Side-chain changes in a nanobody against a phage-related integrase

The target is a phage-related integrase from the Burkholderia cepacia complex, possibly a single domain of it: MATPIVSKTARDKLPPRREPYFARVQSGLYVGFRKLAEGDGTWIARRRNEAGKQEYKALGTLPSFDDAVKATLEWSKAADAVDVRTELTH

The starting nanobody, numbered sequentially like the target, is: QVQLQESGGGLVQAGGSLRLSCAASRSISIFYALNWYRQPPGMQRELVATILSGGLKLYADSVKGRFTISRDRARNTVYLQMNSLKPEDTGVYYCNALESGVNSDDGKEYWGQGTQVTVSS

Co-folded model of the target and the binder:
């Protein structure tokens, strides 16, 4: 079976719940889909930062899994750039 | 279990081209992401290119415009066309594939053994 958040058909069949359904993008980086009881679901990104803590970014409503992965990777790259600047100022 | 085998690496002069191949032992249609990583000497492994199940292609900024990822589903093969190579592109290139798991967090990840690319000035 495909990952339950990759195709729209698979996402439509997901049970609604509070916790998002996650797929791995790379080590420590995940894209998630929050299935709502009504209306469109929403996308979220999750990453493990350099301190080992989980960080989350709301991605909103996006038309596809591919778009959500792209947004996740862009967020992770931007977050890494901030972490580097913070290290340089300490 | 899926096996991934890279080929096409070698020694090339700066400005040259190489095409890497990654053959999969199962249909590549089972993967939601197919990736190329590289590990430069003395550095950590970094993502170079991604092709997603919907066909979206994404690249590291350092390779945009020079590298192209593609796939051939009939041959169960992923390619990385590398043009205008620079000494900074030197490293071991790894094929990587992501398959859905039973749980959303437990997807399967597969790695090839890597192929050396050396770009001389």
């Amino acid at each position: 079976m495909a990952t339950p958040i990759v195709s729209k058909t698979a996402r439509d069949k997901l049970p609604p719940r509070r916790e998002p359904y996650f797929a791995r993008v790379q080590s420590g980086l995940y894209v998630g889909f929050r299935k709502l009881a009504e209306g469109d679901g929403t996308w979220i990104a999750r990453r493990r930062n350099e301190a080992g803590k989980q960080e989350y970014k709301a991605l909103g409503t996006l038309p596809s899994f591919d778009d959500a992965v792209k947004a996740t990777l862009e967020w992770s790259k931007a977050a890494d750039a901030v972490d580097v600047r913070t290290e340089l100022t300490h | 279990q899926v096996q991934l085998q890279e080929s096409g690496g070698g020694l090339v002069q700066a400005g040259g081209s190489l095409r890497l191949s990654c053959a999969a032992s199962r249909s590549i249609s089972i993967f939601y992401a197919l990736n190329w990583y590289r590990q430069p000497p003395g550095m950590q492994r970094e993502l170079v290119a991604t092709i997603l199940s919907g066909g979206l292609k994404l690249y590291a900024d350092s390779v945009k415009g020079r590298f192209t990822i593609s796939r051939d589903r009939a041959r169960n093969t992923v390619y990385l066309q590398m043009n205008s190579l620079k000494p900074e592109d030197t490293g071991v290139y790894y094929c990587n594939a992501l398959e859905s798991g039973v749980n959303s967090d437990d997807g399967k990840e597969y790695w090839g053994q890597g192929t050396q690319v050396t770009v001389s000035s």

All structures and binding effects here are computed predictions, and none is an experimental finding.

Problem: If I introduce L58→Y in the nanobody's CDR2, does predicted binding go down?

Solution: No, it goes up. L58 rests against K70 on a target helix, whereas the tyrosine meets L73, about a turn further along. The longer aromatic side chain plausibly benefits from reaching a more hydrophobic partner. We keep Y58, and this design becomes the parent, the best so far, on which the next change is made.

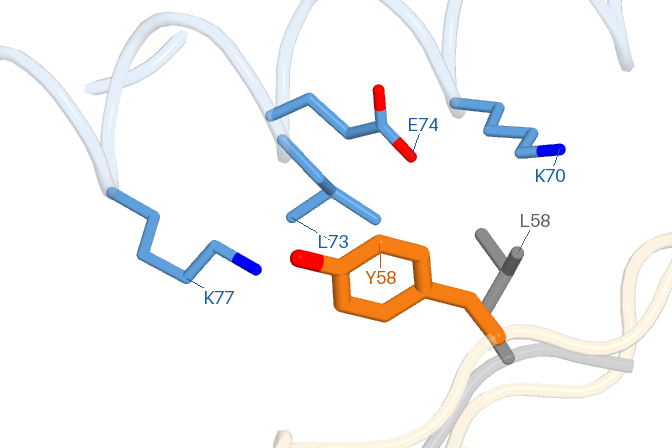
L58→Y near target K70, L73, E74 and K77, with the old side chain gray, the new one orange and target residues blue. Each close-up shows one of several predicted models, with close polar atoms joined by dashes; some don't hold up in repeat predictions, and the text doesn't count them.

Problem: What does L52→Y, also in CDR2, do to modelled binding?

Solution: It strengthens it. The leucine lies against the target's helical D66 and V69. Tyrosine retains V69 and reaches a strand, touching V25 and hydrogen bonding to its backbone. A ring with a polar tip seems well suited to this spot.

The pose also shifts: nanobody L47 meets target Q26 and nanobody L56 meets target V69, while nanobody L98 leaves target V25. Some of the gain may come from this resettling. Y52 is carried forward.

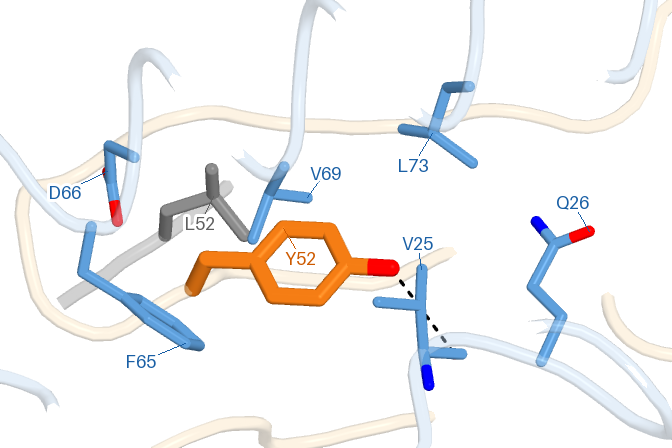
L52→Y with target V25, Q26, F65, D66, V69 and L73.

Problem: What is the expected binding outcome of D106→V in CDR3?

Solution: Probably diminished binding. Neither side chain touches the target consistently at this stage, so the contacts do not explain the loss. Replacing a charge with a branched hydrocarbon might alter the loop's preferred shape. D106 stays.

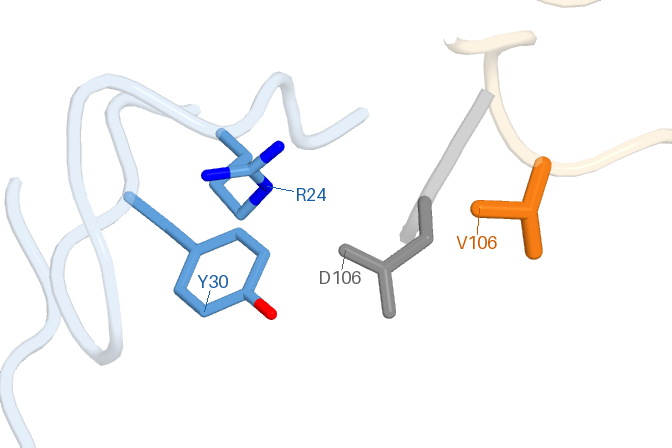
D106→V with target R24 and Y30.

Problem: What verdict would you give S100→D, in CDR3, for binding the target?

Solution: Neutral; predicted binding is about flat. The parent's serine touches P4 in the target's N-terminal loop. Aspartate touches neighbouring T3 instead, as does nanobody Y32 in this variant. The new charge finds no salt bridge, and the exchange seems to be an even one. The parent is unchanged.

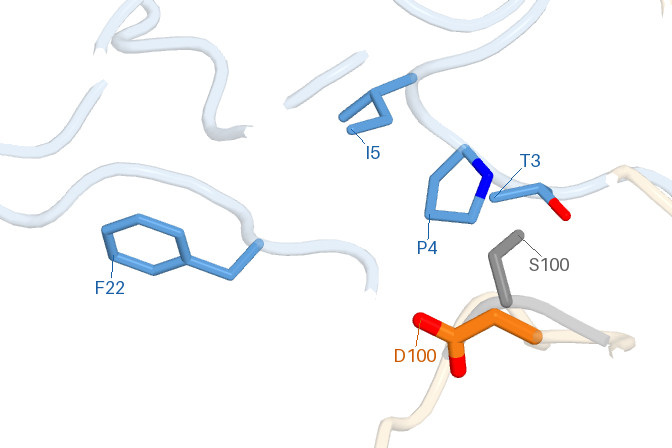
S100→D with target T3, P4, I5 and F22.

Problem: Tell me if S100→F compromises predicted binding.

Solution: It doesn't; it strengthens it. Where serine reaches only target P4, phenylalanine nestles among P4, I5 and the strand residues Y21 and A23. These form a largely nonpolar patch, which a ring can presumably cover as neither serine nor aspartate can. Hydrogen bonds also appear from the backbone of nanobody I30 to target T3, and from nanobody N103 to target R17. F100 joins Y52 and Y58 in the parent.

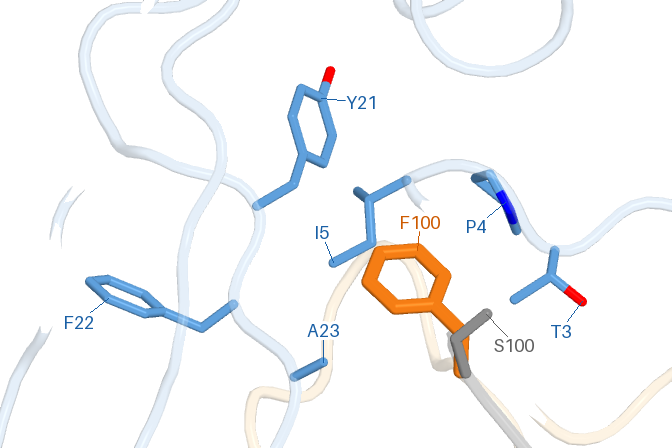
S100→F with target T3, P4, I5, Y21, F22 and A23.

Problem: If I introduce V102→A in CDR3, does computed binding go down?

Solution: Yes, it drops. Valine leans on the ring of target Y21, while alanine only grazes target P4. The I30 hydrogen bond to target T3 disappears, as does contact between nanobody D106 and target Y30. A lone methyl group is probably too small to seat the loop against Y21. We retain V102.

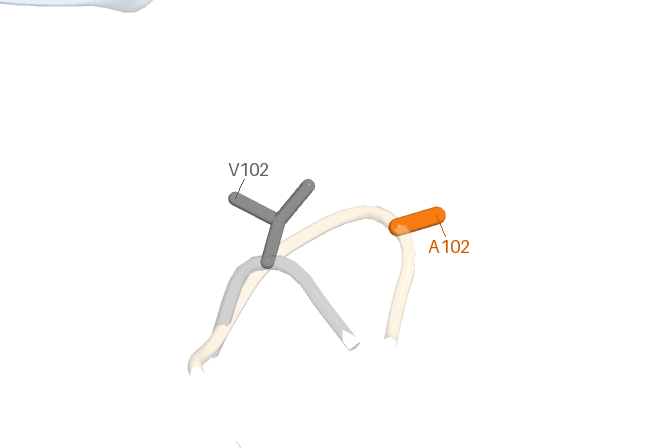
V102→A, with the old binder overlaid on the new pose and no target residue near enough to draw.

Problem: What does E99→L, in the same loop, do to predicted binding?

Solution: It weakens it. Neither residue has a lasting contact with the target, yet nanobody V102, D105 and D106 lose their contacts with target Y21, F22 and Y30, respectively. I would infer that glutamate helps maintain the shape of CDR3, so that a residue can matter without touching the target. E99 stays.

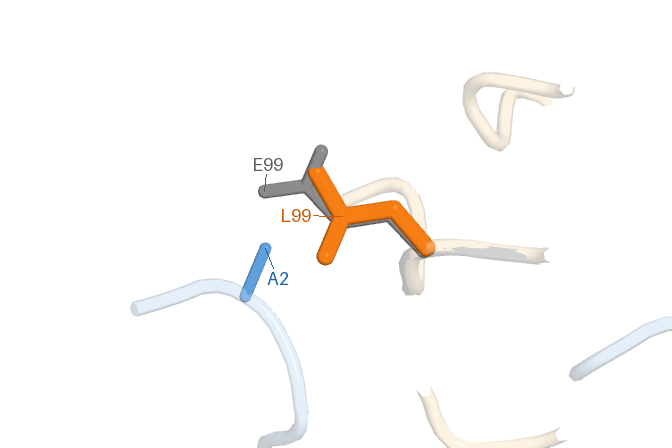
E99→L with target A2.

Problem: What is the expected binding outcome of G101→S in CDR3?

Solution: Probably unchanged binding. Glycine and serine both merely brush target F22. The hydrogen bond from nanobody N103 to target R17 is lost at little apparent cost, which suggests that it is not essential. Serine is tolerated but offers no advantage, so the parent keeps G101.

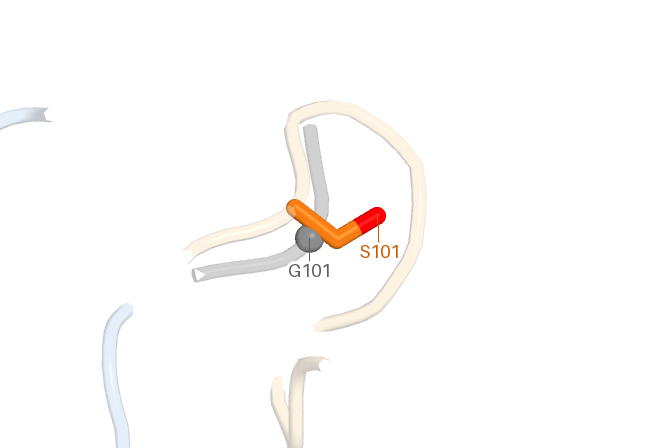
G101→S, with no target residue near enough to draw.

Problem: What verdict would you give L56→N, in CDR2, for binding the target?

Solution: Strongly unfavourable; predicted binding goes far down. Leucine lies across D66, V69 and K70 on the target helix, and its backbone hydrogen bonds to D66. With asparagine, the complex can no longer be modelled reliably. The residues are similar in size, so the likely trouble is a polar amide where valine and the carbon chain of lysine favor a hydrophobic partner. L56 remains.

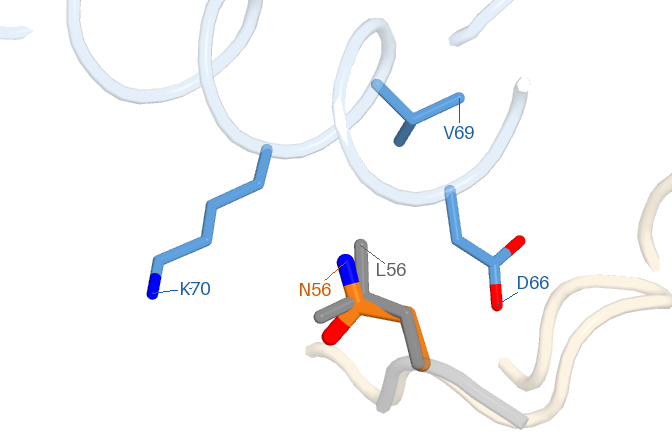
L56→N with target D66, V69 and K70.

Problem: Tell me if E109→A, in CDR3, compromises modelled binding.

Solution: Yes, it is compromised. Glutamate forms a salt bridge with R24 on a target strand, and alanine has no consistent contact. The parent's other salt bridge to R24, from nanobody D106, also goes, along with the N103 hydrogen bond to target R17. Removing one acid seems to loosen the surrounding polar network. We keep E109.

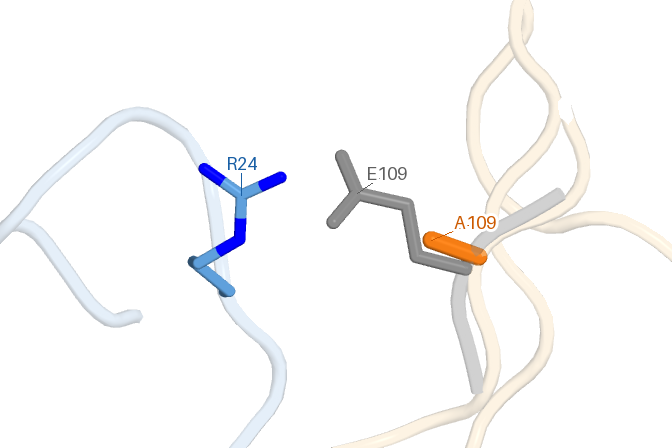
E109→A with target R24.

Problem: If I introduce Y52→G in CDR2, does predicted binding go down?

Solution: Yes, it drops sharply. Tyrosine spans target V25 and V69 and hydrogen bonds to the V25 backbone, whereas the glycine variant has no dependable placement on the target. The order of tyrosine, then leucine, then glycine suggests that this space needs filling, ideally by something that can also bond to the strand. Y52 stays.

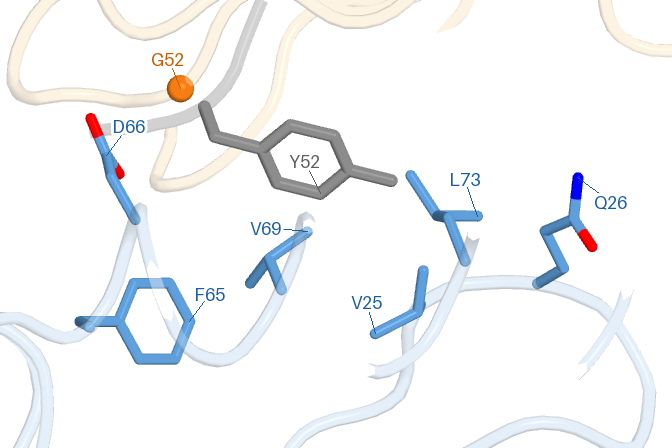
Y52→G with target V25, Q26, F65, D66, V69 and L73.

Problem: What does G54→R, in CDR2, do to computed binding?

Solution: It weakens it. Glycine hydrogen bonds to target D66 through its backbone. Arginine preserves that bond and lies against D66, but forms no salt bridge despite the opposite charges. Nanobody Y58 regains contact with target L73, which had lapsed in the parent, while the I30 bond to target T3 and the D106 bridge to target R24 are lost. Accommodating the bulk may nudge the nanobody out of place. G54 is retained.

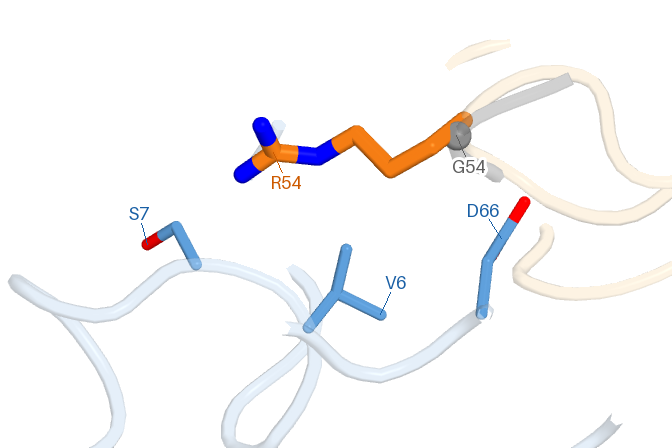
G54→R with target V6, S7 and D66.

Problem: What is the expected binding outcome of G54→H?

Solution: Probably much diminished binding. In place of glycine's close backbone approach to target D66, we get no trustworthy bound arrangement. Both replacements suggest that this turn needs glycine's small size or backbone freedom, and a stiff ring may be harder to move aside than a flexible arginine. The parent stands.

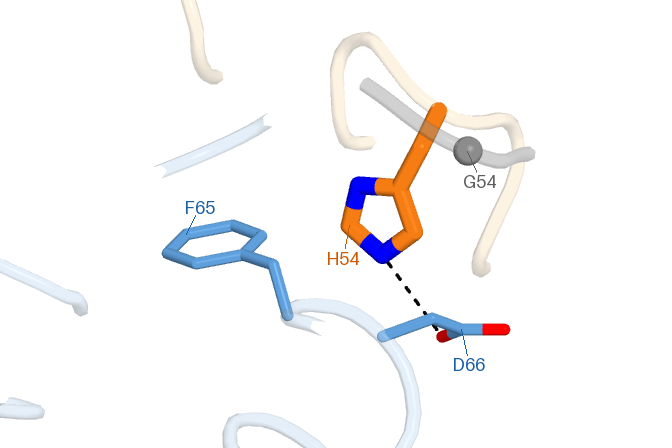
G54→H with target F65 and D66.

Problem: What verdict would you give L98→E, in CDR3, for binding the target?

Solution: Very unfavourable; predicted binding falls steeply. Leucine only skims target R24, and an acid might seem a natural partner for that arginine, but the glutamate variant yields no convincing complex. So slight a contact cannot explain the loss. Perhaps leucine supports the base of CDR3, where a partly buried charge would be costly. L98 stays.

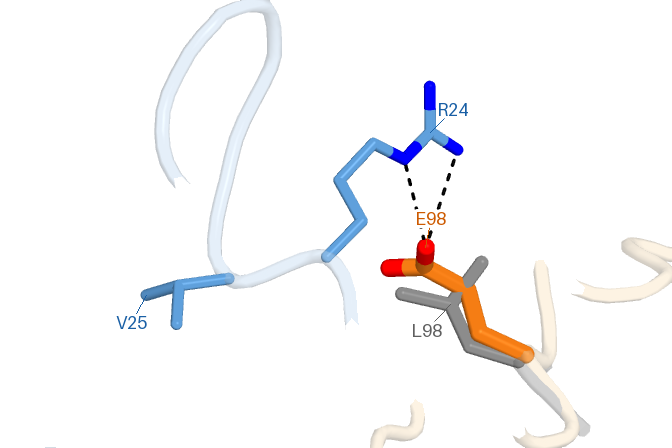
L98→E with target R24 and V25.

Problem: Tell me if E109→I, in CDR3, compromises predicted binding.

Solution: Yes, severely. Isoleucine gives up the salt bridge to target R24 and makes no lasting contact in return. As with alanine, nanobody D106 loses R24 and nanobody N103 loses target R17. Both results point to a need for the negative charge, though the contacts do not say why isoleucine fares worse. E109 is kept.

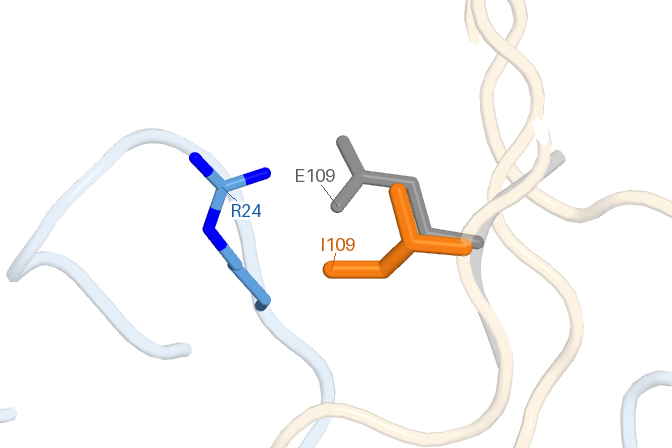
E109→I with target R24.

Problem: If I introduce D106→H in CDR3, does modelled binding go down?

Solution: Yes, it drops. In this parent, aspartate forms a salt bridge with target R24 and both touches and hydrogen bonds to target Y30. Histidine sustains none of this, and nanobody V102, N103 and D105 lose contacts with target Y21, R17 and Y30, respectively. Valine also did worse here, before aspartate had steady contacts, so the small acid may favor the loop's shape as well as pairing with R24. D106 stays.

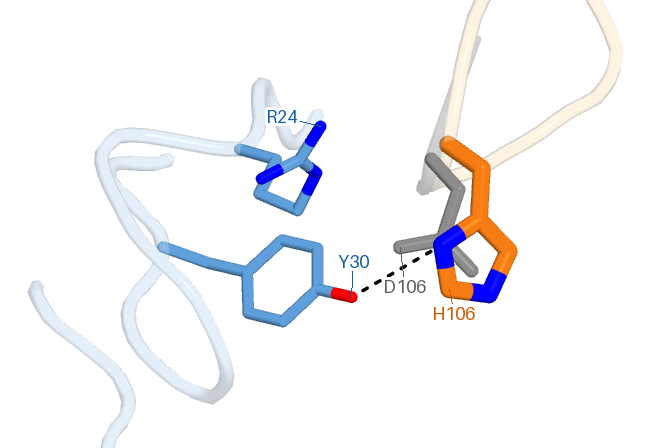
D106→H with target R24 and Y30.

The best design overall carries L52→Y + L58→Y + S100→F. It is predicted to bind far better than the start, and its interface is modelled with confidence. Its sequence is: QVQLQESGGGLVQAGGSLRLSCAASRSISIFYALNWYRQPPGMQRELVATIYSGGLKYYADSVKGRFTISRDRARNTVYLQMNSLKPEDTGVYYCNALEFGVNSDDGKEYWGQGTQVTVSS

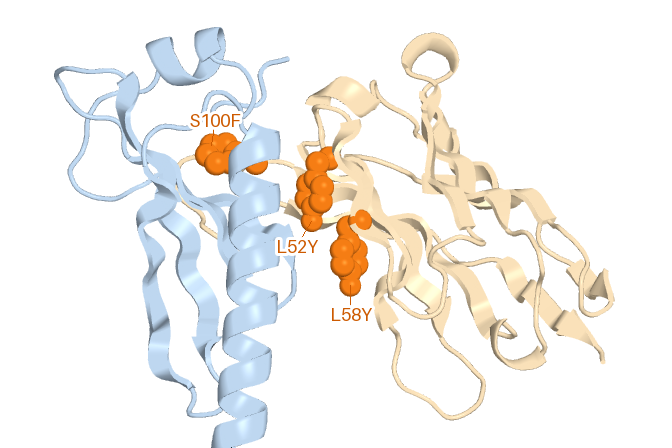
The whole final complex, with the target pale blue, the nanobody pale orange and the side chains that differ from the start as orange spheres.

So what does this target want? Along its helix and adjoining strand, the predictions favor an aromatic residue with a hydrogen-bonding tip at nanobody position 52, a hydrophobic one at 56, and glycine at 54, with the backbone of residues 54 to 56 holding target D66. Tyrosine is preferred to leucine at 58, although its contact with target L73 comes and goes. Nanobody Y32, never varied, sits against target A23, R24 and F65.

In CDR3, the predictions favor a nonpolar ring at 100 for the patch formed by target P4, I5, Y21 and A23, with valine at 102 beside Y21. They favor acids at 106 and 109 for target R24, while the untested D105 pairs with target R46.

The changes to avoid, on these predictions, are shrinking 52 or 102, making 56 polar, adding bulk at 54, and removing the acids at 106 or 109. Nanobody L98 and E99 are also best preserved, since replacing either lowers predicted binding even though they hardly touch the target.